# Editing a minibinder against a transthyretin/hydroxyisourate hydrolase domain

The starting design is a 73-residue minibinder that rests two of its strands against a transthyretin/hydroxyisourate hydrolase domain-containing protein from Pseudomonadota. None of these binders has been made or assayed, so every structure and outcome is a computed prediction.

Target, possibly one domain of the full protein: MATVSSHILNAVDGTHAAGVAVRLINLGTGETLFDTMTDAGGRLKEVVSRIDRDAEYELTFDVGAYWVARGIAPRMREIVLRFGMPDDDGTYHSPIIASPNGYSVWTSE

Starting binder: GSIEVRAERDGDDLDIWVTFSRLQSPNARFVVFVFKGDEPDGVSRLERIGNSNTYRATVEFEGDKFTIQVLVK

This is the structural model for those sequences.
Amino acid sequence: MATVSSHILNAVDGTHAAGVAVRLINLGTGETLFDTMTDAGGRLKEVVSRIDRDAEYELTFDVGAYWVARGIAPRMREIVLRFGMPDDDGTYHSPIIASPNGYSVWTSE
Amino acid sequence: GSIEVRAERDGDDLDIWVTFSRLQSPNARFVVFVFKGDEPDGVSRLERIGNSNTYRATVEFEGDKFTIQVLVK
């Protein structure tokens, strides 16, 4: 089982971005592994099973809906990360500092 | 102009002070990020202390090593 996680920090008001919709899709099969939201601390942590080590996965953050709910019209509606999970017991953490028209993403071990 | 950044640990919190070389607009907003290694982990809005050129935030942070970035808009 692998762990997919993130932490979204709002660069506009200095808060943790709660309620950002996040989904993970196996691009080879089209299967949605999860479709959820960041918690009150702006965090996502999902344990997923049946990892295909040869598949490409797509992690999508709906930051557009998040900004619109806060009265901001961003140019960028989604942040999309595509990656493999060659270690089916691995941890795949991708924290984000998000602004309406820009973002920085990190990947860690 | 210049910025002085000071941080002190208080249990599971990190208290951060940012002093500007001159007074900033009352409408100015500043955000501080605390990094654990190379990754962001903490964030807070800086709040002006009275009418001074010093701003303060308290950020929950449990790591031993950290760096601080101040976002100035």

From the binder's third strand, Val31 packs against target Gly14, Phe33 against Leu9, Ala11 and Ile97, and Phe35 against Ile97 and Trp106. In the following loop, the backbone of Asp38 hydrogen-bonds to target Trp106.

On the binder's fourth strand, Glu39 lies against target Pro95 and hydrogen-bonds to Ser108, while Pro40 nestles among Leu9, Pro95, Ile97 and Trp106. Binder Asp41 forms a salt bridge with target Arg43, and binder Val43 covers Leu9, Gly14, Thr15 and His16. Leu71, on the sixth strand, meets target Ala11.

Each candidate is compared with the parent sequence, the best design so far. Edited residues always belong to the binder.

## Glu39→Asp + Leu71→Val

Predicted binding is weaker with Glu39→Asp + Leu71→Val. Asp39 gives up the packing on target Pro95 and the hydrogen bond to Ser108, only grazing His7, His93 and Pro95. Val71 has no steady hold on target Ala11. Both replacements have less nonpolar surface to offer, and either could account for the loss.

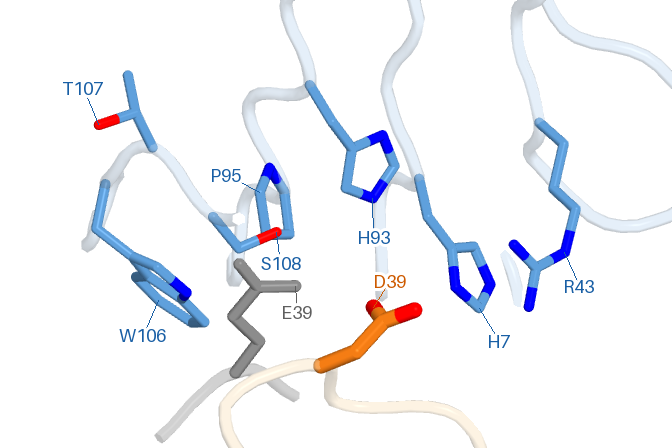
Glu39→Asp near target His93, Pro95 and Ser108, with the old side chain gray, the new one orange and target residues blue. Each close-up shows one of several predicted models, with close polar atoms joined by dashes; the text follows the consensus of the predictions, so the two can differ.

## Phe33→Ile + Gly42→Pro

Phe33→Ile + Gly42→Pro is predicted to destabilize the complex severely, leaving no reliable binding arrangement. Isoleucine may be unable to span target Leu9, Ala11 and Ile97 as the flat ring does. Gly42 only brushes target Leu9, but proline there removes a backbone NH and could distort the fourth strand.

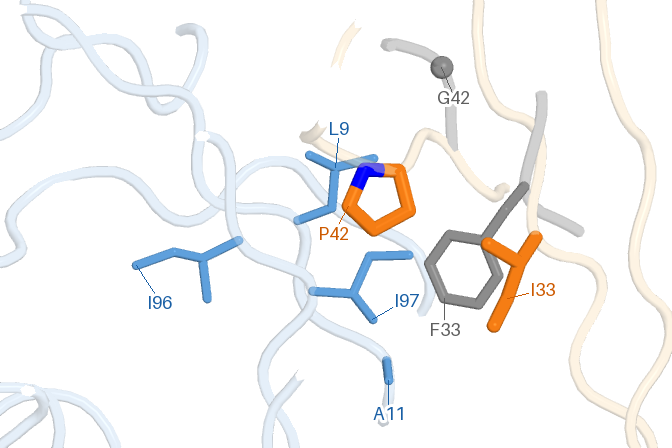
Phe33→Ile + Gly42→Pro laid onto the parent's pose, beside target Leu9, Ala11 and Ile97.

## Arg29→Leu + Phe35→Glu

Arg29→Leu + Phe35→Glu is expected to hurt badly, and the binder can no longer be placed with confidence. Arg29 sits in a loop without steady target contact, whereas Phe35 packs on target Ile97 and Trp106. Putting a charge against that nonpolar surface is the likelier cause, though the edits are not separated.

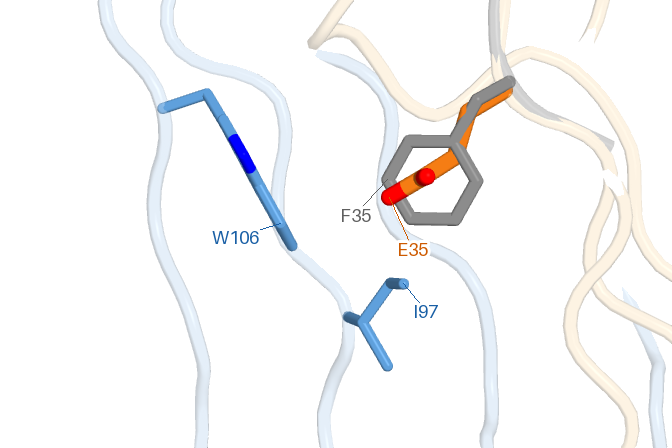
Phe35→Glu superimposed on the parent's pose, with target Ile97 and Trp106.

## Arg29→Met + Val43→Ile

With Arg29→Met + Val43→Ile, predicted binding weakens. Met29 picks up a glancing contact with target Val12, and Ile43 covers the same Leu9, Gly14, Thr15 and His16 as valine does. The extra methyl group finds no new partner, but the contacts do not explain the decline.

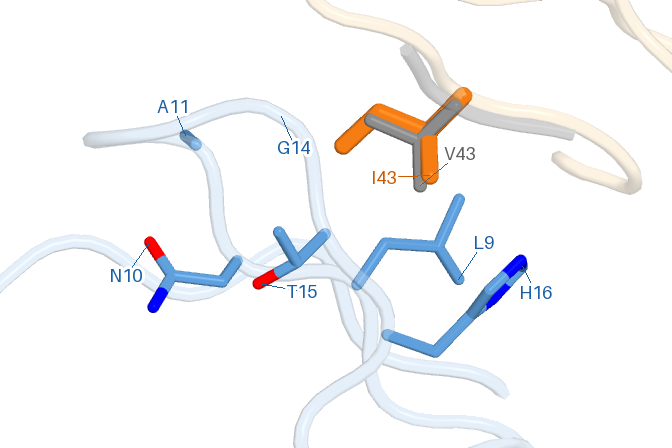
Val43→Ile against target Leu9, Gly14, Thr15 and His16.

## Phe33→Leu + Gly42→Gln

The candidate carrying Phe33→Leu + Gly42→Gln has far weaker predicted binding and an uncertain position on the target. Leucine keeps position 33 hydrophobic but lacks the ring that lies across target Leu9, Ala11 and Ile97. Glutamine adds bulk near target Leu9, where glycine has no side chain. Lost packing, crowding or both may be responsible.

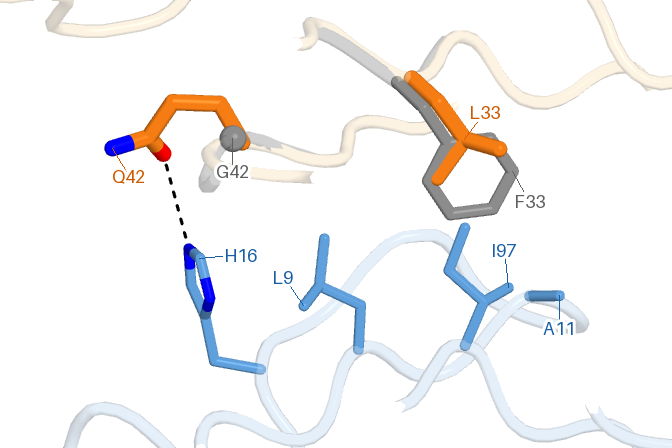
Phe33→Leu + Gly42→Gln among target Leu9, Ala11, His16 and Ile97.

## Glu39→Asp + Arg45→Tyr

Glu39→Asp + Arg45→Tyr is predicted to destabilize the complex greatly. No dependable pose remains to compare with Glu39's contacts on target Pro95 and Ser108, or Arg45's light touch on Asp13 and Gly14. The earlier Asp39 candidate still docks, which suggests that the bulky tyrosine at the end of this strand adds to the damage.

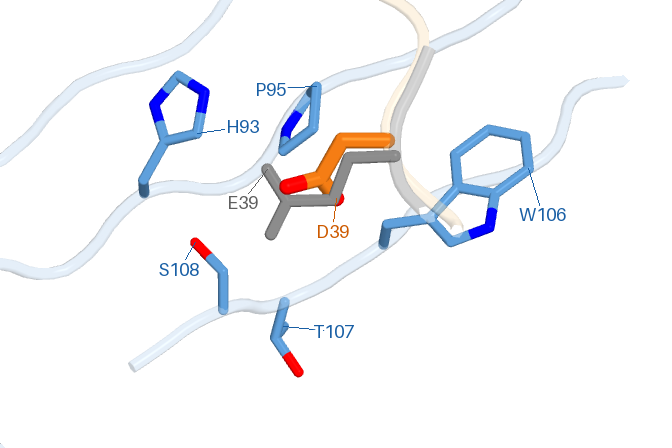
Glu39→Asp overlaid on the parent's pose, near target Pro95, Trp106 and Ser108.

## Phe33→Met + Arg45→Glu

Predicted binding is much weaker for Phe33→Met + Arg45→Glu, and the model cannot settle on a docking geometry. Flexible methionine may be a poor substitute for a rigid ring over target Leu9, Ala11 and Ile97. Glu45 also brings a negative charge toward target Asp13, where repulsion is plausible.

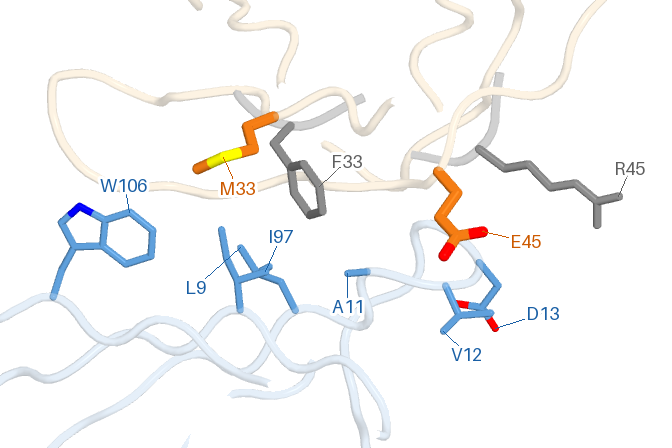
Phe33→Met + Arg45→Glu with target Leu9, Ala11, Asp13 and Ile97.

## Phe35→Tyr + Pro40→Tyr

Phe35→Tyr + Pro40→Tyr is expected to hurt substantially, with no trustworthy complex emerging. Both original residues press on target Ile97 and Trp106, and Pro40 also fits against Leu9 and Pro95. A hydroxyl at 35 and a much larger side chain at 40 may together overfill this nonpolar patch.

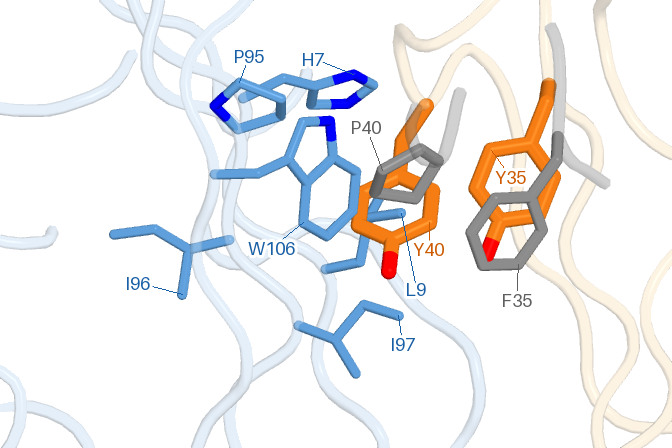
Pro40→Tyr + Phe35→Tyr beside target Leu9, Pro95, Ile97 and Trp106.

## Asp38→Gly + Lys73→Asn

Predicted binding is stronger with Asp38→Gly + Lys73→Asn. Gly38 loses the backbone hydrogen bond to target Trp106 and only skims that residue, while position 73, at the C-terminus, has no steady contact before or after. The contacts therefore do not explain the gain, although glycine might let the loop turn with less strain. This candidate becomes the parent sequence.

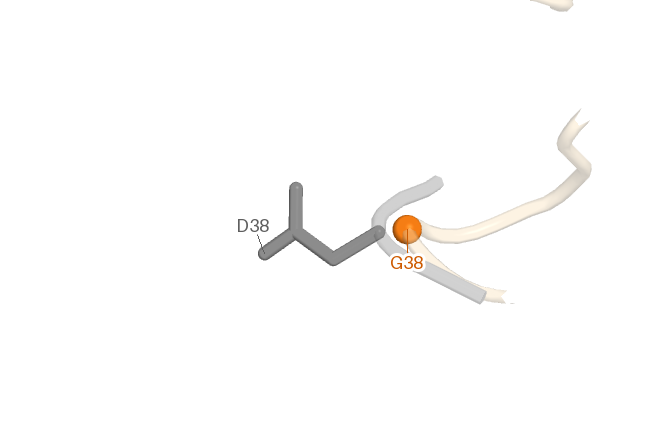
Asp38→Gly, with no target residue close enough to be drawn.

## Asp41→Asn + Leu71→Asp

Asp41→Asn + Leu71→Asp is predicted to destabilize the complex. Neutral Asn41 cannot keep the salt bridge with target Arg43 and makes only faint contact with it and with His7, Leu9 and His16. Charged Asp71 hardly reaches target Ala11, where leucine packs. Either the missing ion pair or the missing hydrophobic contact could be the cause.

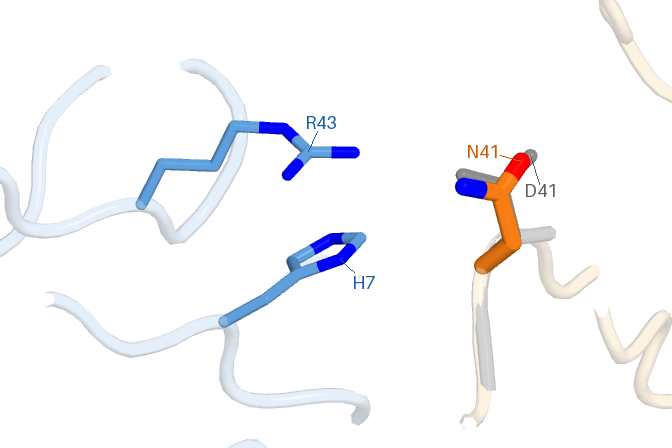
Asp41→Asn next to target His7 and Arg43.

## Asp41→Glu + Ser44→Gln

Asp41→Glu + Ser44→Gln is expected to hurt. Glu41 preserves the salt bridge with target Arg43, and Gln44 grazes Gly14 as serine does, but their neighbours shift. Binder Glu39 leaves target Pro95 to pack on and hydrogen-bond with His93. Binder Pro40 loses Ile97 and gains a backbone hydrogen bond to His7. The longer side chains may push the strand off its nonpolar seat, so charge alone seems insufficient.

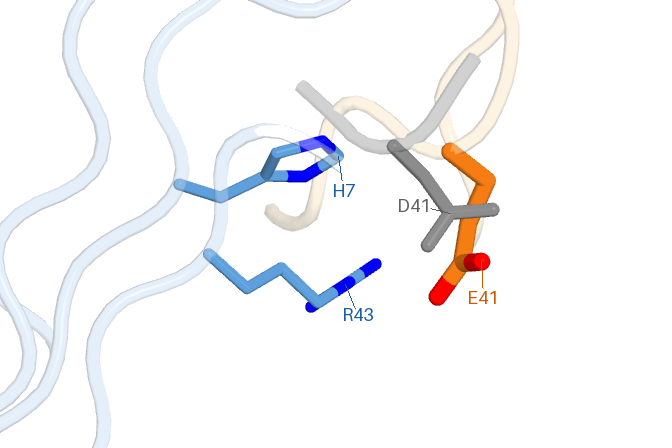
Asp41→Glu alongside target His7 and Arg43.

## Phe33→Tyr + Glu39→Asn

For Phe33→Tyr + Glu39→Asn, predicted binding is weaker. Tyr33 still packs on target Leu9 and Ile97, but both it and binder Leu71 lose Ala11. Asn39 stays on target Pro95. An aromatic ring thus appears compatible with docking, while the added hydroxyl may disturb the fit around Ala11. A contribution from Asn39 cannot be excluded.

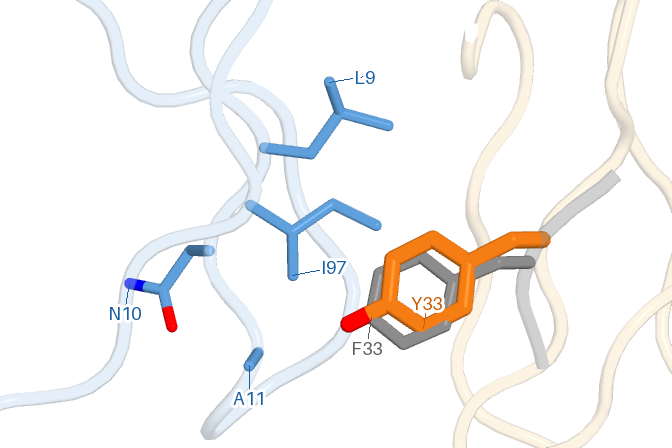
Phe33→Tyr beside target Leu9, Ala11 and Ile97.

## Gly38→Asp + Pro40→Ser

Gly38→Asp + Pro40→Ser is predicted to destabilize the complex sharply. Asp38 regains its backbone hydrogen bond to target Trp106 and packs on Ser108. Ser40 keeps Leu9 but abandons Pro95, Ile97 and Trp106, instead packing on and hydrogen-bonding to His7. Binder Glu39 leaves Pro95 and takes over the salt bridge to target Arg43 from Asp41. The new polar contacts apparently cannot make up for proline's lost packing, though reverting position 38 may also cost something.

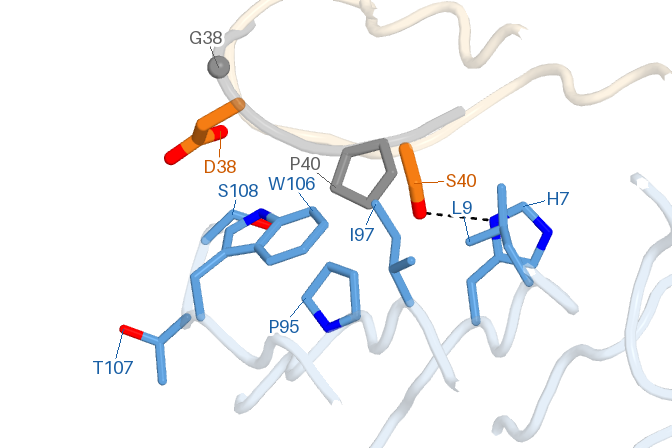
Pro40→Ser + Gly38→Asp near target His7, Leu9, Pro95, Ile97 and Trp106.

## Asp41→Pro + Ser44→Ala

Predicted binding becomes far weaker with Asp41→Pro + Ser44→Ala, and the binder's placement is unresolved. Proline cannot form a salt bridge with target Arg43, and directly after Pro40 it would constrain the strand further. That seems more disruptive than trimming Ser44, which only brushes target Gly14.

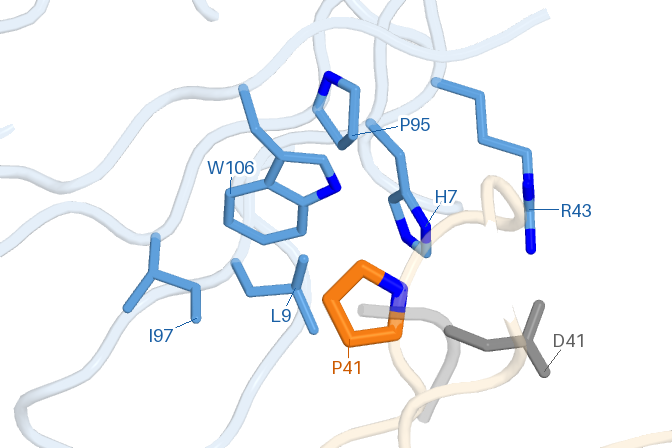
Asp41→Pro with target His7, Leu9 and Arg43.

## Ser44→Gly + Arg45→Ala

Ser44→Gly + Arg45→Ala is expected to help. The contacts stay marginal, with position 44 near target Gly14 and position 45 near Asp13 and Gly14, so they offer no clear explanation. Small residues may let this end of the strand settle more easily, which would also fit the poor results with Gln44, Tyr45 and Glu45. Both edits enter the parent sequence.

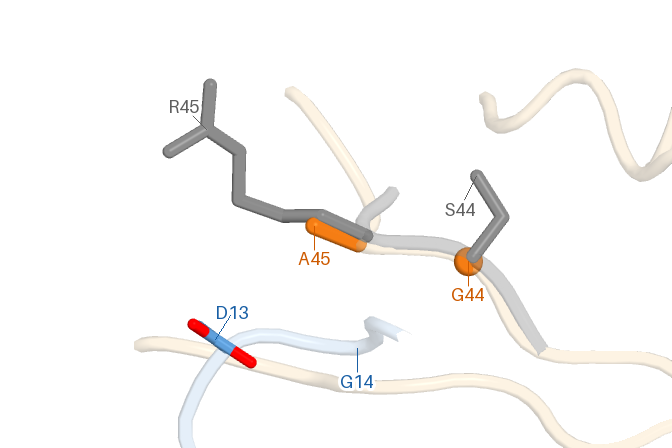
Arg45→Ala + Ser44→Gly opposite target Asp13 and Gly14.

## Gly37→Asp + Glu39→Leu

Gly37→Asp + Glu39→Leu is predicted to stabilize the complex. Loop position 37 has no steady target contact either way. In the current parent sequence Glu39 packs on target Pro95 and Trp106, and Leu39 keeps both partners. Leucine probably suits these rings better than a charged or polar group, although Asp37 may share the credit. Both edits are kept.

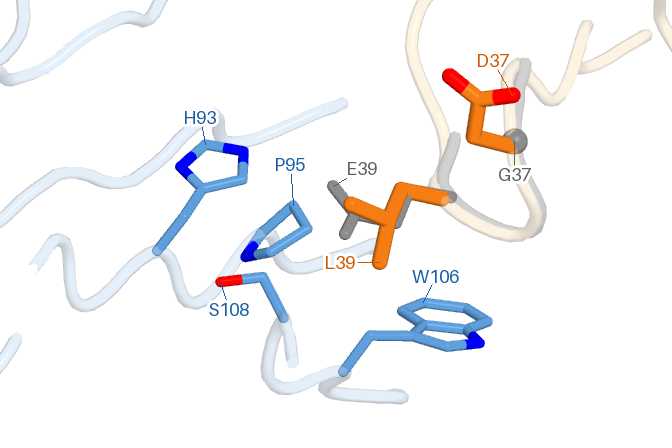
Glu39→Leu + Gly37→Asp near target His93, Pro95, Trp106 and Ser108.

## The resulting design

The best design carries Gly37→Asp + Asp38→Gly + Glu39→Leu + Ser44→Gly + Arg45→Ala + Lys73→Asn. Its predicted binding is far stronger than that of the starting design, and its interface is modelled with confidence. The central packing and salt bridge persist, and Asn73 now hydrogen-bonds to the backbone of target Ala11.

Final binder: GSIEVRAERDGDDLDIWVTFSRLQSPNARFVVFVFKDGLPDGVGALERIGNSNTYRATVEFEGDKFTIQVLVN

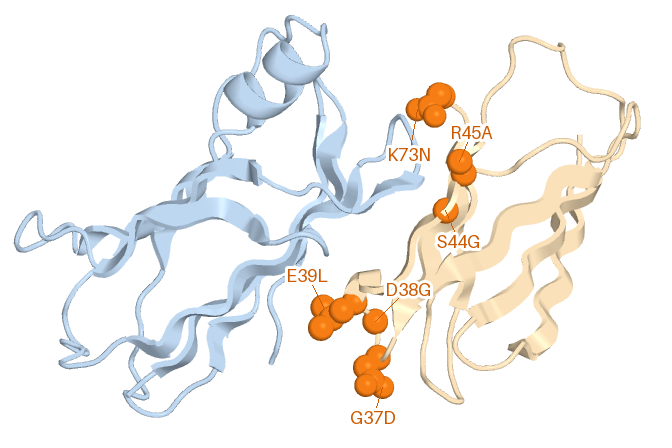
The final complex, with the target pale blue, the binder pale orange and side chains that differ from the start as orange spheres.

## What the predictions favor against this target

The predictions favor close nonpolar packing over target Leu9, Ala11, Pro95, Ile97 and Trp106. On the binder, that means phenylalanine at 33 and 35, compact proline at 40, and leucine at 39 and 71. Val31 and Val43 extend the contact along target Gly14 to His16, and a short acid, Asp41, pairs with target Arg43. Small residues are favored at the margins, with glycine at 38, 42 and 44 and alanine at 45.

They disfavor replacing the ring at 33 or adding a hydroxyl to it, putting charge at 35 or 71, and using short polar side chains at 39 or 40. Bulk at 40 or along 42 to 45, proline at 41 or 42, and a longer or neutral residue at 41 are also best avoided. Because all edits come in pairs, these single-position preferences remain inferences, but the modelled interface appears to depend more on a snug hydrophobic fit than on extra hydrogen bonds.